The target is a sporulation protein from Bacillales: MMLLKYALKMGIGLIKAKIIFEKNAFEPGDIIEGRLELTGGMVPLKVKRYDIDLVDYNISNLNESIINSHSVICSFVLNAIERKEVPFRLDIPEQIGSKNYMAAARILLENDQVLTAESLLQITVKE

The starting antibody Fv (chains H: and L:, each numbered sequentially; target residues have no prefix): VH: EVKLDETGGGLVQPGRPMKLSCVASGFEFSIRHINWVRQSPEKGLEWVAQINIKQNNYETYYSDSVKGRFTISRDDSKSSVYLQMNNLRAEDMGIYYCTSVTIFDSYWGQGTLVTVSA VL: DVVMTQTPLSLPVSLGDQASISCRSSQSLLNKNGNNFAHWYLQKPGQSPKLLIYKASYRFSGVPDRFSGSGSGTDFTLKISRVEAEDLGVYFCSQSVKKPYTFGGGTKLEIK

Computed backbone of the complex, before any changes:
């Protein structure tokens, strides 16, 4: 029993999410196309929802703003050690300055755990 | 599992230096700004310093009470942040936390105690 | 510096009571985009602070819906609709509209 609980905890700790972009530099008005890569742990877990947010990350400490989101309510199972990719698309507003932005993913699992992934983006305004 | 692990606290005499370290794991350290926040019975919670990410030139910020005496630094290859504290005073006494807080995640270490006593 | 003033300093309650904690800032926490950068934390004994409410009214992930925040500008309130034993501890408000980031002095929620 104690070894099984430890193994399940280790399996949950091995569940991973990664944000993959086609490119890493963008301009205002561009469309960010990417994939959310999920890697299962040691046990199957159902994914109930995932969100990928475009976040203004130039002001830190709870001052971040979500600019746009790609959100999916779902009920697919991420099997043990399975690698699964889901595409996402985020629009960059036309009226946005040169800043550091973040793509932030939150994946809600059936056990109410939230898996996260983050990746920086560069948006450059030509003047 | 996310972890921030502060070390380096202890007893120090007034006027002496001390260096705190914080080692991070379980998240992408290099893209997170990091703060030091301290807590004492007398003054409660006080923000001390912040260091930004490489993409923002590792810019640093300090509260007025520590400016000129404390230096925050980071080493992304070691997922570590440091606080060099010079000329320590009694009012610097307290528990020091390294933190990284966004609307998505609130990461706080367990803190390291700094005691300033003659 | 933005001064954050909390009241009361101590709030004795019975389990199941409603609790209300006030925070007042010396400057407006409202930015040009309509966001209030006031936040609420709970610190239980022996633990670091944990975020409860951000931007005045948004519950942080995993926070029960019995916690609610309200207010704008300089006056902010945290309410707990039915206090449970796990809610006991010290509550802090904070602001992040400008550096230095500042915290209220705390409100201890404790059993009568």
């Amino acid at each position: 029993m104690m070894l099984l609980k430890y193994a399940l905890k280790m399996g949950i700790g091995l569940i991973k999410a990664k944000i993959i972009f086609e490119k890493n530099a963008f301009e205002p008005g561009d469309i960010i196309e990417g994939r959310l890569e999920l890697t299962g742990g040691m046990v199957p877990l159902k994914v109930k929802r995932y969100d990928i947010d475009l976040v203004d990350y130039n002001i830190s400490n709870l001052n971040e703003s979500i600019i746009n989101s790609h959100s999916v309510i779902c009920s697919f199972v991420l099997n043990a050690i399975e690698r699964k990719e889901v595409p996402f698309r985020l629009d960059i507003p036309e009226q946005i300055g040169s800043k550091n932005y973040m793509a932030a993913a939150r994946i809600l699992l059936e056990n109410d755990q939230v898996l996260t992934a983050e990746s920086l983006l560069q948006i450059t305004v030509k003047e | 599992e996310v972890k921030l692990d502060e070390t380096g606290g202890g007893l120090v005499q007034p006027g002496r230096p001390m260096k705190l370290s914080c080692v991070a794991s379980g998240f992408e350290f290099s893209i997170r700004h990091i703060n030091w926040v301290r807590q004492s019975p007398e003054k409660g919670l006080e923000w001390v310093a912040q260091i930004n990410i490489k993409q923002n030139n590792y810019e640093t910020y300090y509260s007025d009470s520590v400016k000129g005496r404390f230096t925050i630094s980071r080493d992304d290859s070691k997922s570590s942040v440091y606080l060099q504290m010079n000329n320590l005073r009694a009012e610097d006494m307290g528990i020091y936390y390294c933190t990284s807080v966004t609307i998505f995640d609130s990461y706080w270490g367990q803190g390291t105690l700094v005691t300033v006593s003659a | 510096d933005v001064v954050m003033t909390q009241t009361p300093l101590s709030l004795p309650v019975s389990l199941g009571d409603q609790a209300s904690i006030s925070c007042r800032s010396s400057q407006s926490l409202l930015n040009k985009n309509g966001n209030n950068f006031a936040h609420w934390y709970l610190q239980k004994p022996g633990q670091s602070p944990k975020l409860l409410i951000y931007k005045a009214s948004y519950r942080f992930s995993g926070v029960p819906d019995r916690f609610s925040g309200s207010g704008s500008g300089t006056d902010f309130t945290l309410k707990i609709s039915r206090v449970e034993a796990e809610d006991l501890g010290v509550y802090f408000c904070s602001q992040s509209v400008k550096k230095p980031y500042t915290f209220g002095g705390g409100t201890k929620l404790e059993i009568k």

All structures and outcomes here are computed predictions, not experimental measurements.

Round 1. H:T102 rests on E64, H:F104 on V55, I66, A104 and R106, and L:Y101 on N61. How do H:T102Y, H:F104W and L:Y101I together affect predicted binding?

Result: Very negatively. No reliable pose emerges. The larger rings may crowd the interface, but no substitution can be singled out.

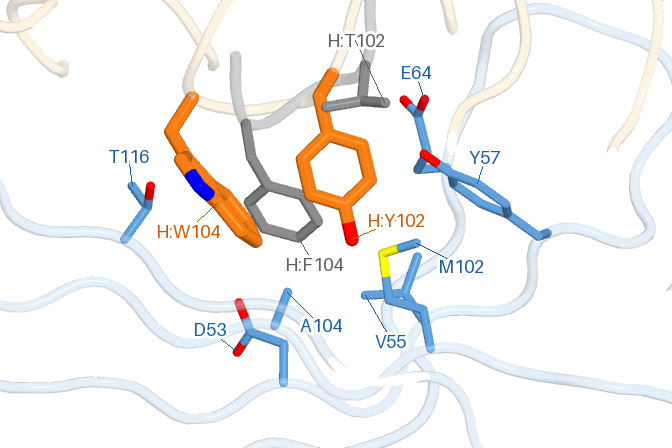
H:F104W and H:T102Y near V55, E64 and A104, with old side chains gray, new ones orange and target residues blue. The close-ups each come from a single predicted structure, whose polar contacts are dashed; some don't hold up in repeat predictions, and the text doesn't count them.

Round 2. H:H33 lies against Y57 and S60. Where does H:H33N stand relative to the incumbent, the best design so far, in predicted binding?

Result: Far behind. Its placement is uncertain; asparagine probably cannot replace the ring's packing surface.

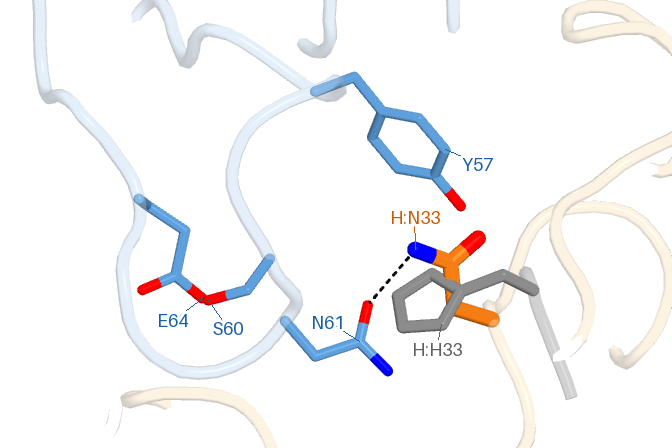
H:H33N beside Y57 and S60.

Round 3. H:D105 sits near the similarly charged E118. Does H:D105P improve the modelled fit?

Result: No, predicted binding worsens greatly. There is no dependable pose. Proline's constraint on the CDR-H3 backbone may outweigh any relief from repulsion.

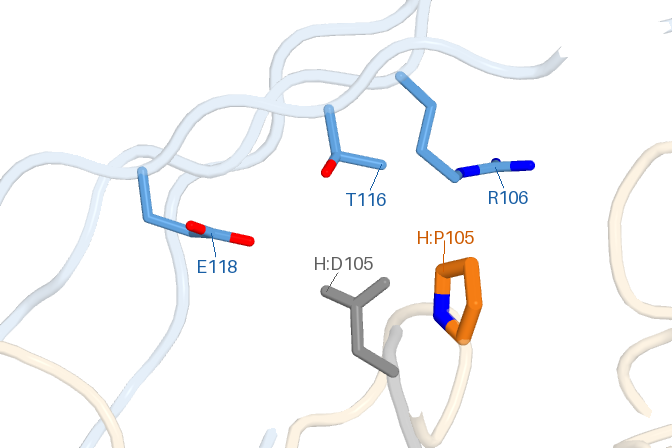
H:D105P near R106, T116 and E118.

Round 4. H:Y107 grazes T116. Is H:Y107W expected to retain less affinity than the incumbent?

Result: Yes, far less. The complex cannot be modelled confidently, which so marginal a contact does not explain.

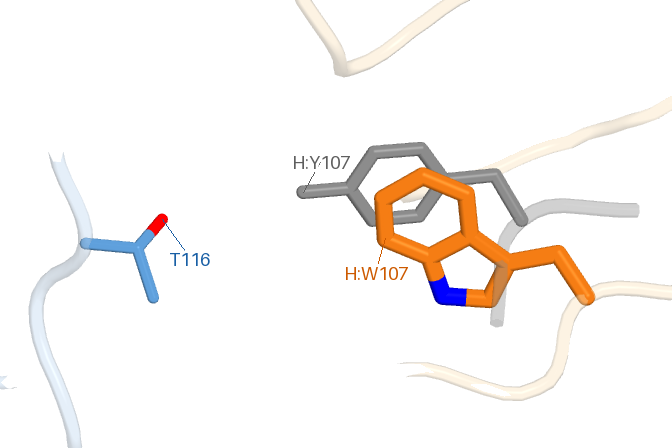
H:Y107W beside T116.

Round 5. H:Q50 hydrogen-bonds to S60, H:I53 brushes Y57 and L120, and H:T102 meets E64. How is predicted binding affected by H:Q50A, H:I53K and H:T102F?

Result: Very negatively. The pose is unresolved. As in round 1, a ring at H:102 may be too bulky, though neither round isolates it.

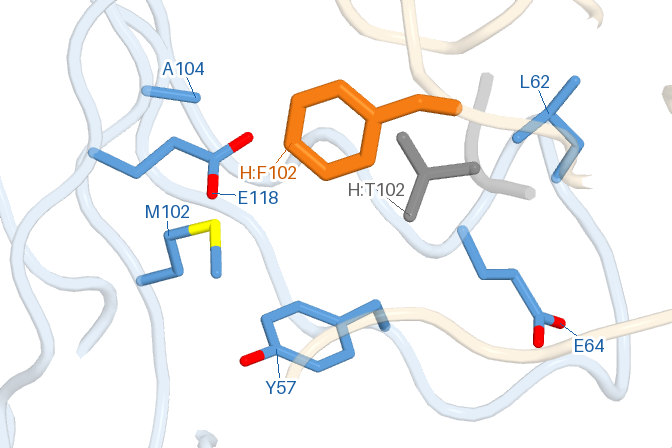
H:T102F among Y57, L62, E64 and M102.

Round 6. H:N35 just reaches N61, and H:Q50 hydrogen-bonds to S60. Where do H:N35H and H:Q50N leave predicted binding?

Result: Ahead of the incumbent, so both carry forward. H:H35 packs against N61, H:N50 has no lasting target contact, and H:V101 gains a backbone-to-backbone hydrogen bond with N61. Together, the substitutions may let this target loop settle closer.

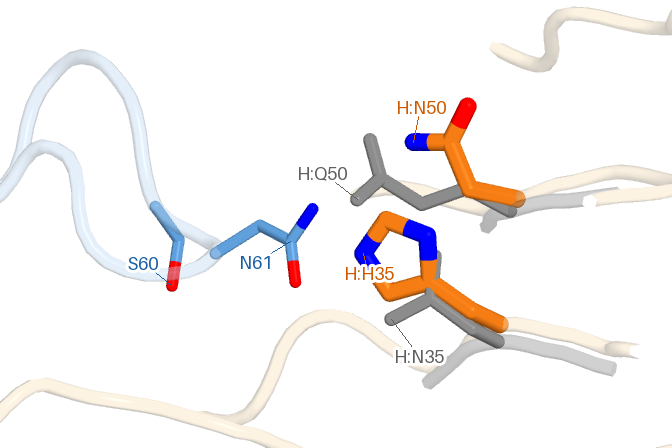
H:N35H and H:Q50N beside S60 and N61.

Round 7. H:H33 contacts Y57 and S60, while L:S96 hydrogen-bonds to N63 and the N61 backbone. Do H:H33Y and L:S96D improve modelled complementarity?

Result: No, predicted binding worsens. The pose shifts: H:Y33 meets I59 and bonds to S60 and E64, while L:D96 bonds to the L62 and N63 backbones. H:I31 loses its bond to Y57 and its packing on E118 and S119, so the new contacts may cost more than they bring.

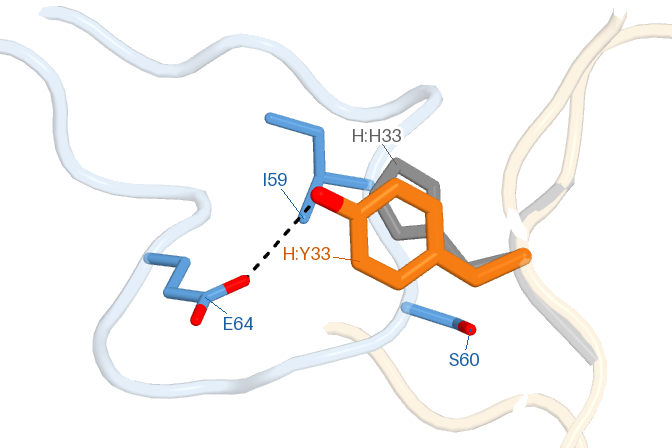
H:H33Y near I59, S60 and E64, with the old binder superimposed on the new pose.

Round 8. L:Y101 leans on N61. Does L:Y101L retain less predicted affinity than the incumbent?

Result: Yes, it retains less. Leucine still touches N61, but H:I103 stops packing against E64. A flat ring may support this loop better than a branched side chain.

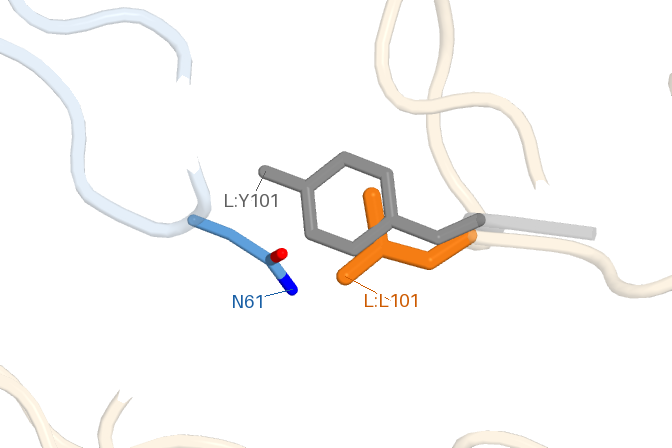
L:Y101L beside N61.

Round 9. L:S96 hydrogen-bonds to N63 and the N61 backbone. What does L:S96F do to predicted binding?

Result: It weakens it sharply. No trustworthy pose is found. Phenylalanine lacks the hydroxyl and is probably too large here.

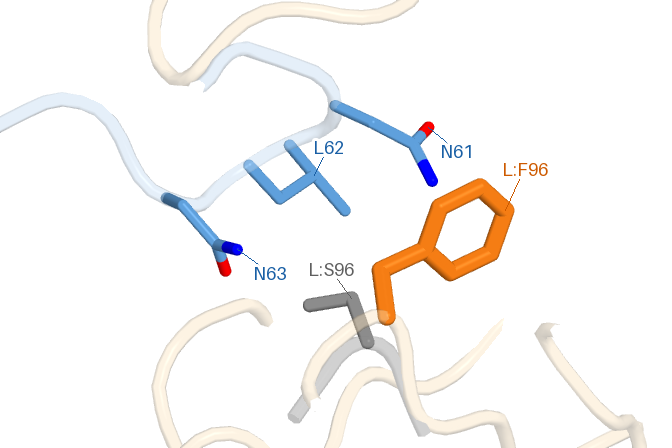
L:S96F near N61, L62 and N63, with the variant superimposed on the earlier pose.

Round 10. H:F104 covers V55, I66, M102, A104 and R106, H:D105 lies near E118, and L:F37 touches N63. Where do H:F104L, H:D105K and L:F37W place the design in predicted binding?

Result: Far behind the incumbent. H:L104 keeps only R106, H:K105 skims T116 without pairing with E118, and L:W37 meets E64. H:N52 gains a bond to the N58 backbone, but H:V101 loses its bond to N61. Reduced packing at H:104 is one plausible contributor.

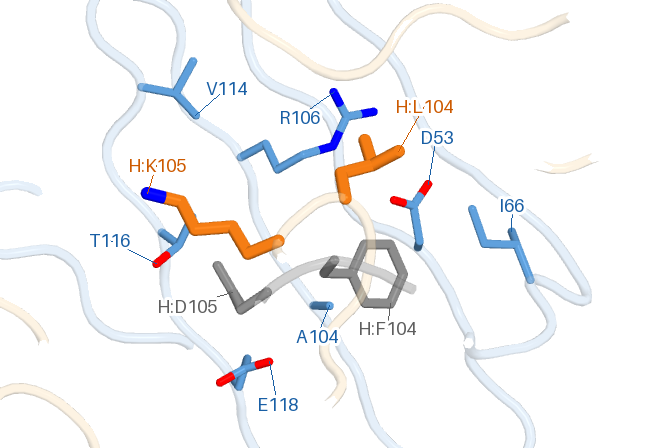
H:F104L and H:D105K near I66, R106, T116 and E118.

Round 11. H:N56 hydrogen-bonds to N100, H:V101 bonds to N61 and touches L62, and H:I103 contacts L62, E64 and I66. Do H:N56R, H:V101L and H:I103M improve the modelled fit?

Result: No, predicted binding is much worse. The binder cannot be placed reliably. The longer side chains may overfill a snug site, but their effects cannot be separated.

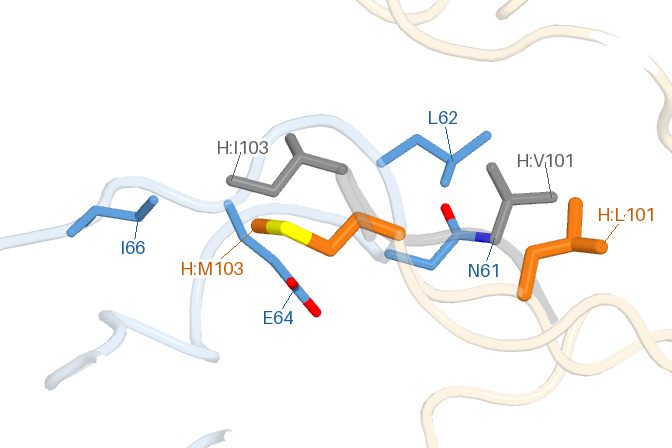
H:I103M and H:V101L near N61, L62, E64 and I66.

Round 12. H:H35 touches N61, H:F104 covers the patch around V55 and A104, and L:N35 has no stable target contact. Do H:H35N, H:F104Y and L:N35D leave less predicted affinity?

Result: No, the variant holds more and becomes the incumbent. The restored H:N35 hydrogen-bonds to N61, H:Y104 bonds to D53 while keeping much of the packing, and L:D35 stays unengaged. H:D105 now bonds to T116, and L:S61 meets V114. Tyrosine's hydroxyl plausibly suits the D53 carboxylate, though the credit belongs to the set.

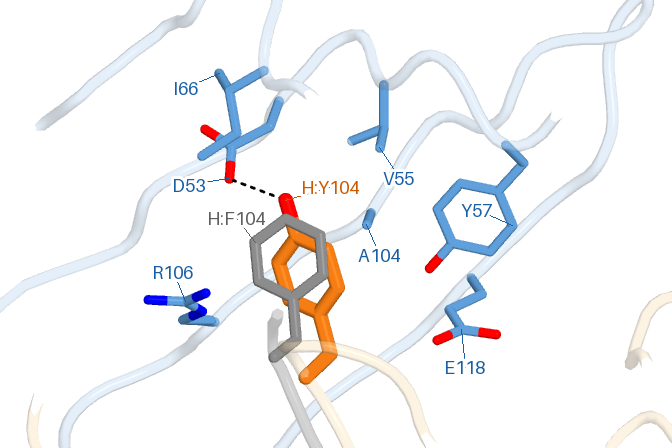
H:F104Y among D53, V55, A104 and R106.

Round 13. H:Y104 hydrogen-bonds to D53 and lies on V55, A104 and R106; L:Y101 rests on N61. How do H:Y104F and L:Y101F affect predicted binding?

Result: Negatively. Both rings still pack, and the H:F104 backbone bonds to R106, but the D53 bond disappears, along with the contacts to T116 and V114. This suggests the H:Y104 hydroxyl matters, although the light-chain hydroxyl is removed too.

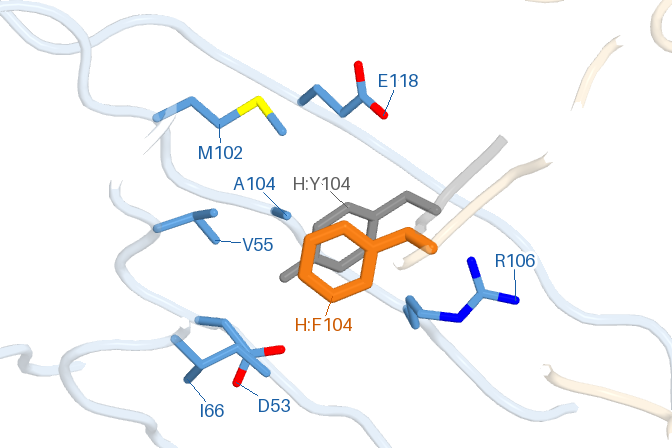
H:Y104F among D53, V55, I66 and R106.

Round 14. H:N35 hydrogen-bonds to N61, and framework residue L:Y54 presses against L62. With H:N35Q and L:Y54W, where does predicted binding stand?

Result: Far behind the incumbent. L:W54 still meets L62, but H:Q35 only brushes N61 and L62, and the bonds from H:V101 to N61 and H:D105 to T116 vanish. Added bulk at either position may displace the target loop.

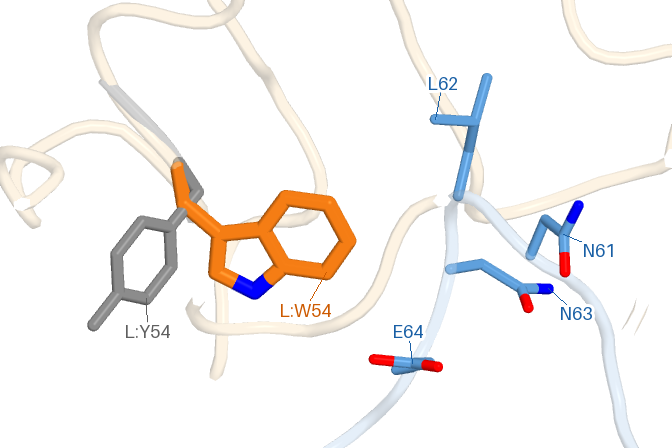
L:Y54W near L62, N63 and E64, with the old binder superimposed on the new pose.

Round 15. L:F37 sits against N63. Does L:F37L improve modelled complementarity?

Result: Yes, predicted binding improves, and the substitution is kept. Leucine still touches N63, which now hydrogen-bonds to L:N31 instead of L:S96. L:S96 gains packing on N61, while L:S61 leaves V114. The smaller side chain may give N63 room to reorient.

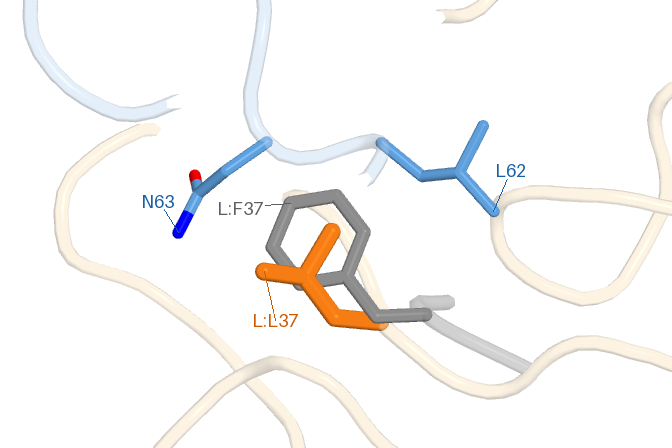
L:F37L beside L62 and N63.

Round 16. H:V101 touches L62 and shares a backbone hydrogen bond with N61. Is H:V101N expected to retain less affinity than the incumbent?

Result: No, about the same, and the incumbent stays. Asparagine keeps both contacts, probably because it is similar in size and the bond uses only backbone atoms. Elsewhere, L:S96 regains a bond to N63, H:N35 loses its bond to N61, and L:K32 approaches the target's like-charged K99.

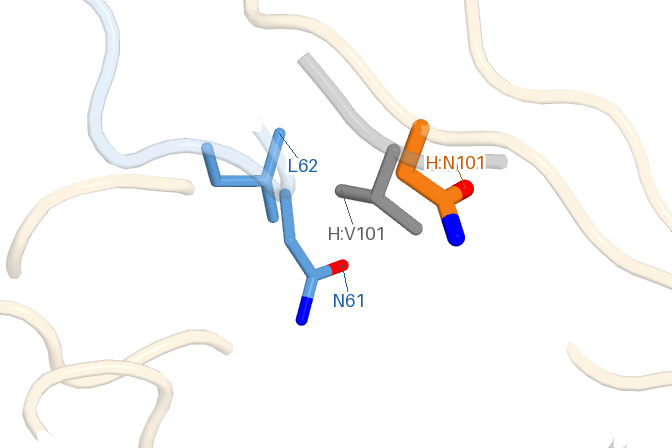
H:V101N beside N61 and L62.

Round 17. H:Y104 hydrogen-bonds to D53 and covers V55, M102, A104 and R106. How is predicted binding affected by H:Y104P?

Result: Very negatively. No convincing pose remains. Proline removes the aromatic surface and hydroxyl, and may also distort CDR-H3.

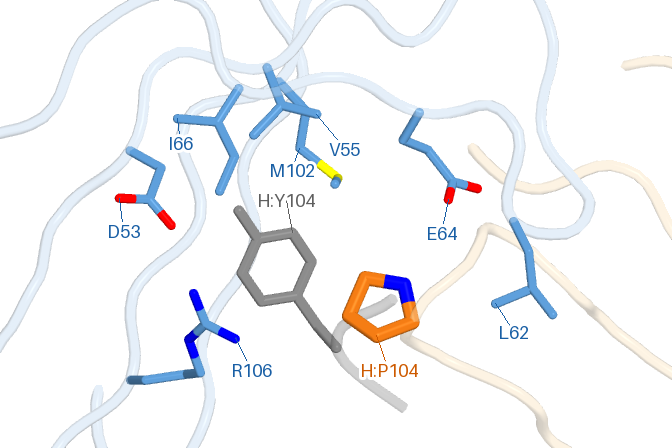
H:Y104P near D53, V55, M102 and R106, with the variant superimposed on the earlier pose.

The best design comes from round 15, carries H:Q50N, H:F104Y, L:N35D and L:F37L, and is predicted to bind far better than the start: VH: EVKLDETGGGLVQPGRPMKLSCVASGFEFSIRHINWVRQSPEKGLEWVANINIKQNNYETYYSDSVKGRFTISRDDSKSSVYLQMNNLRAEDMGIYYCTSVTIYDSYWGQGTLVTVSA VL: DVVMTQTPLSLPVSLGDQASISCRSSQSLLNKNGDNLAHWYLQKPGQSPKLLIYKASYRFSGVPDRFSGSGSGTDFTLKISRVEAEDLGVYFCSQSVKKPYTFGGGTKLEIK

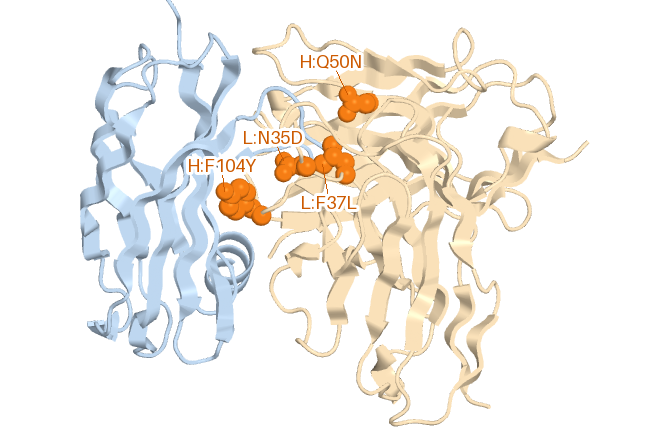
The final complex, with the target pale blue, the binder pale orange and side chains that differ from the start as orange spheres.

The predictions favor a binder that cradles the target loop from S60 to E64 without crowding it. N61 takes hydrogen bonds from H:N35, the H:V101 backbone and the small L:S96, and rests against the ring of L:Y101. L62 nestles among H:V101, H:I103, L:H39, L:L51 and L:Y54, with asparagine tolerated at H:101. Beside N63, leucine is preferred to phenylalanine at L:37, and against Y57 and S60, histidine is preferred to asparagine at H:33.

On the target's strands, the favored designs place tyrosine at H:104, covering V55, M102 and A104 while bonding to D53. They retain the salt bridge from H:R32 to E118, hydrophobic H:I31 against L120, and polar H:N56 and H:D105 for N100 and T116.

The predictions argue against proline at H:104 or H:105, phenylalanine at L:96, leucine at L:101 and tryptophan at H:107. Aromatic rings at H:102 and extra bulk around L62 also look unfavorable, though that evidence comes only from combined substitutions.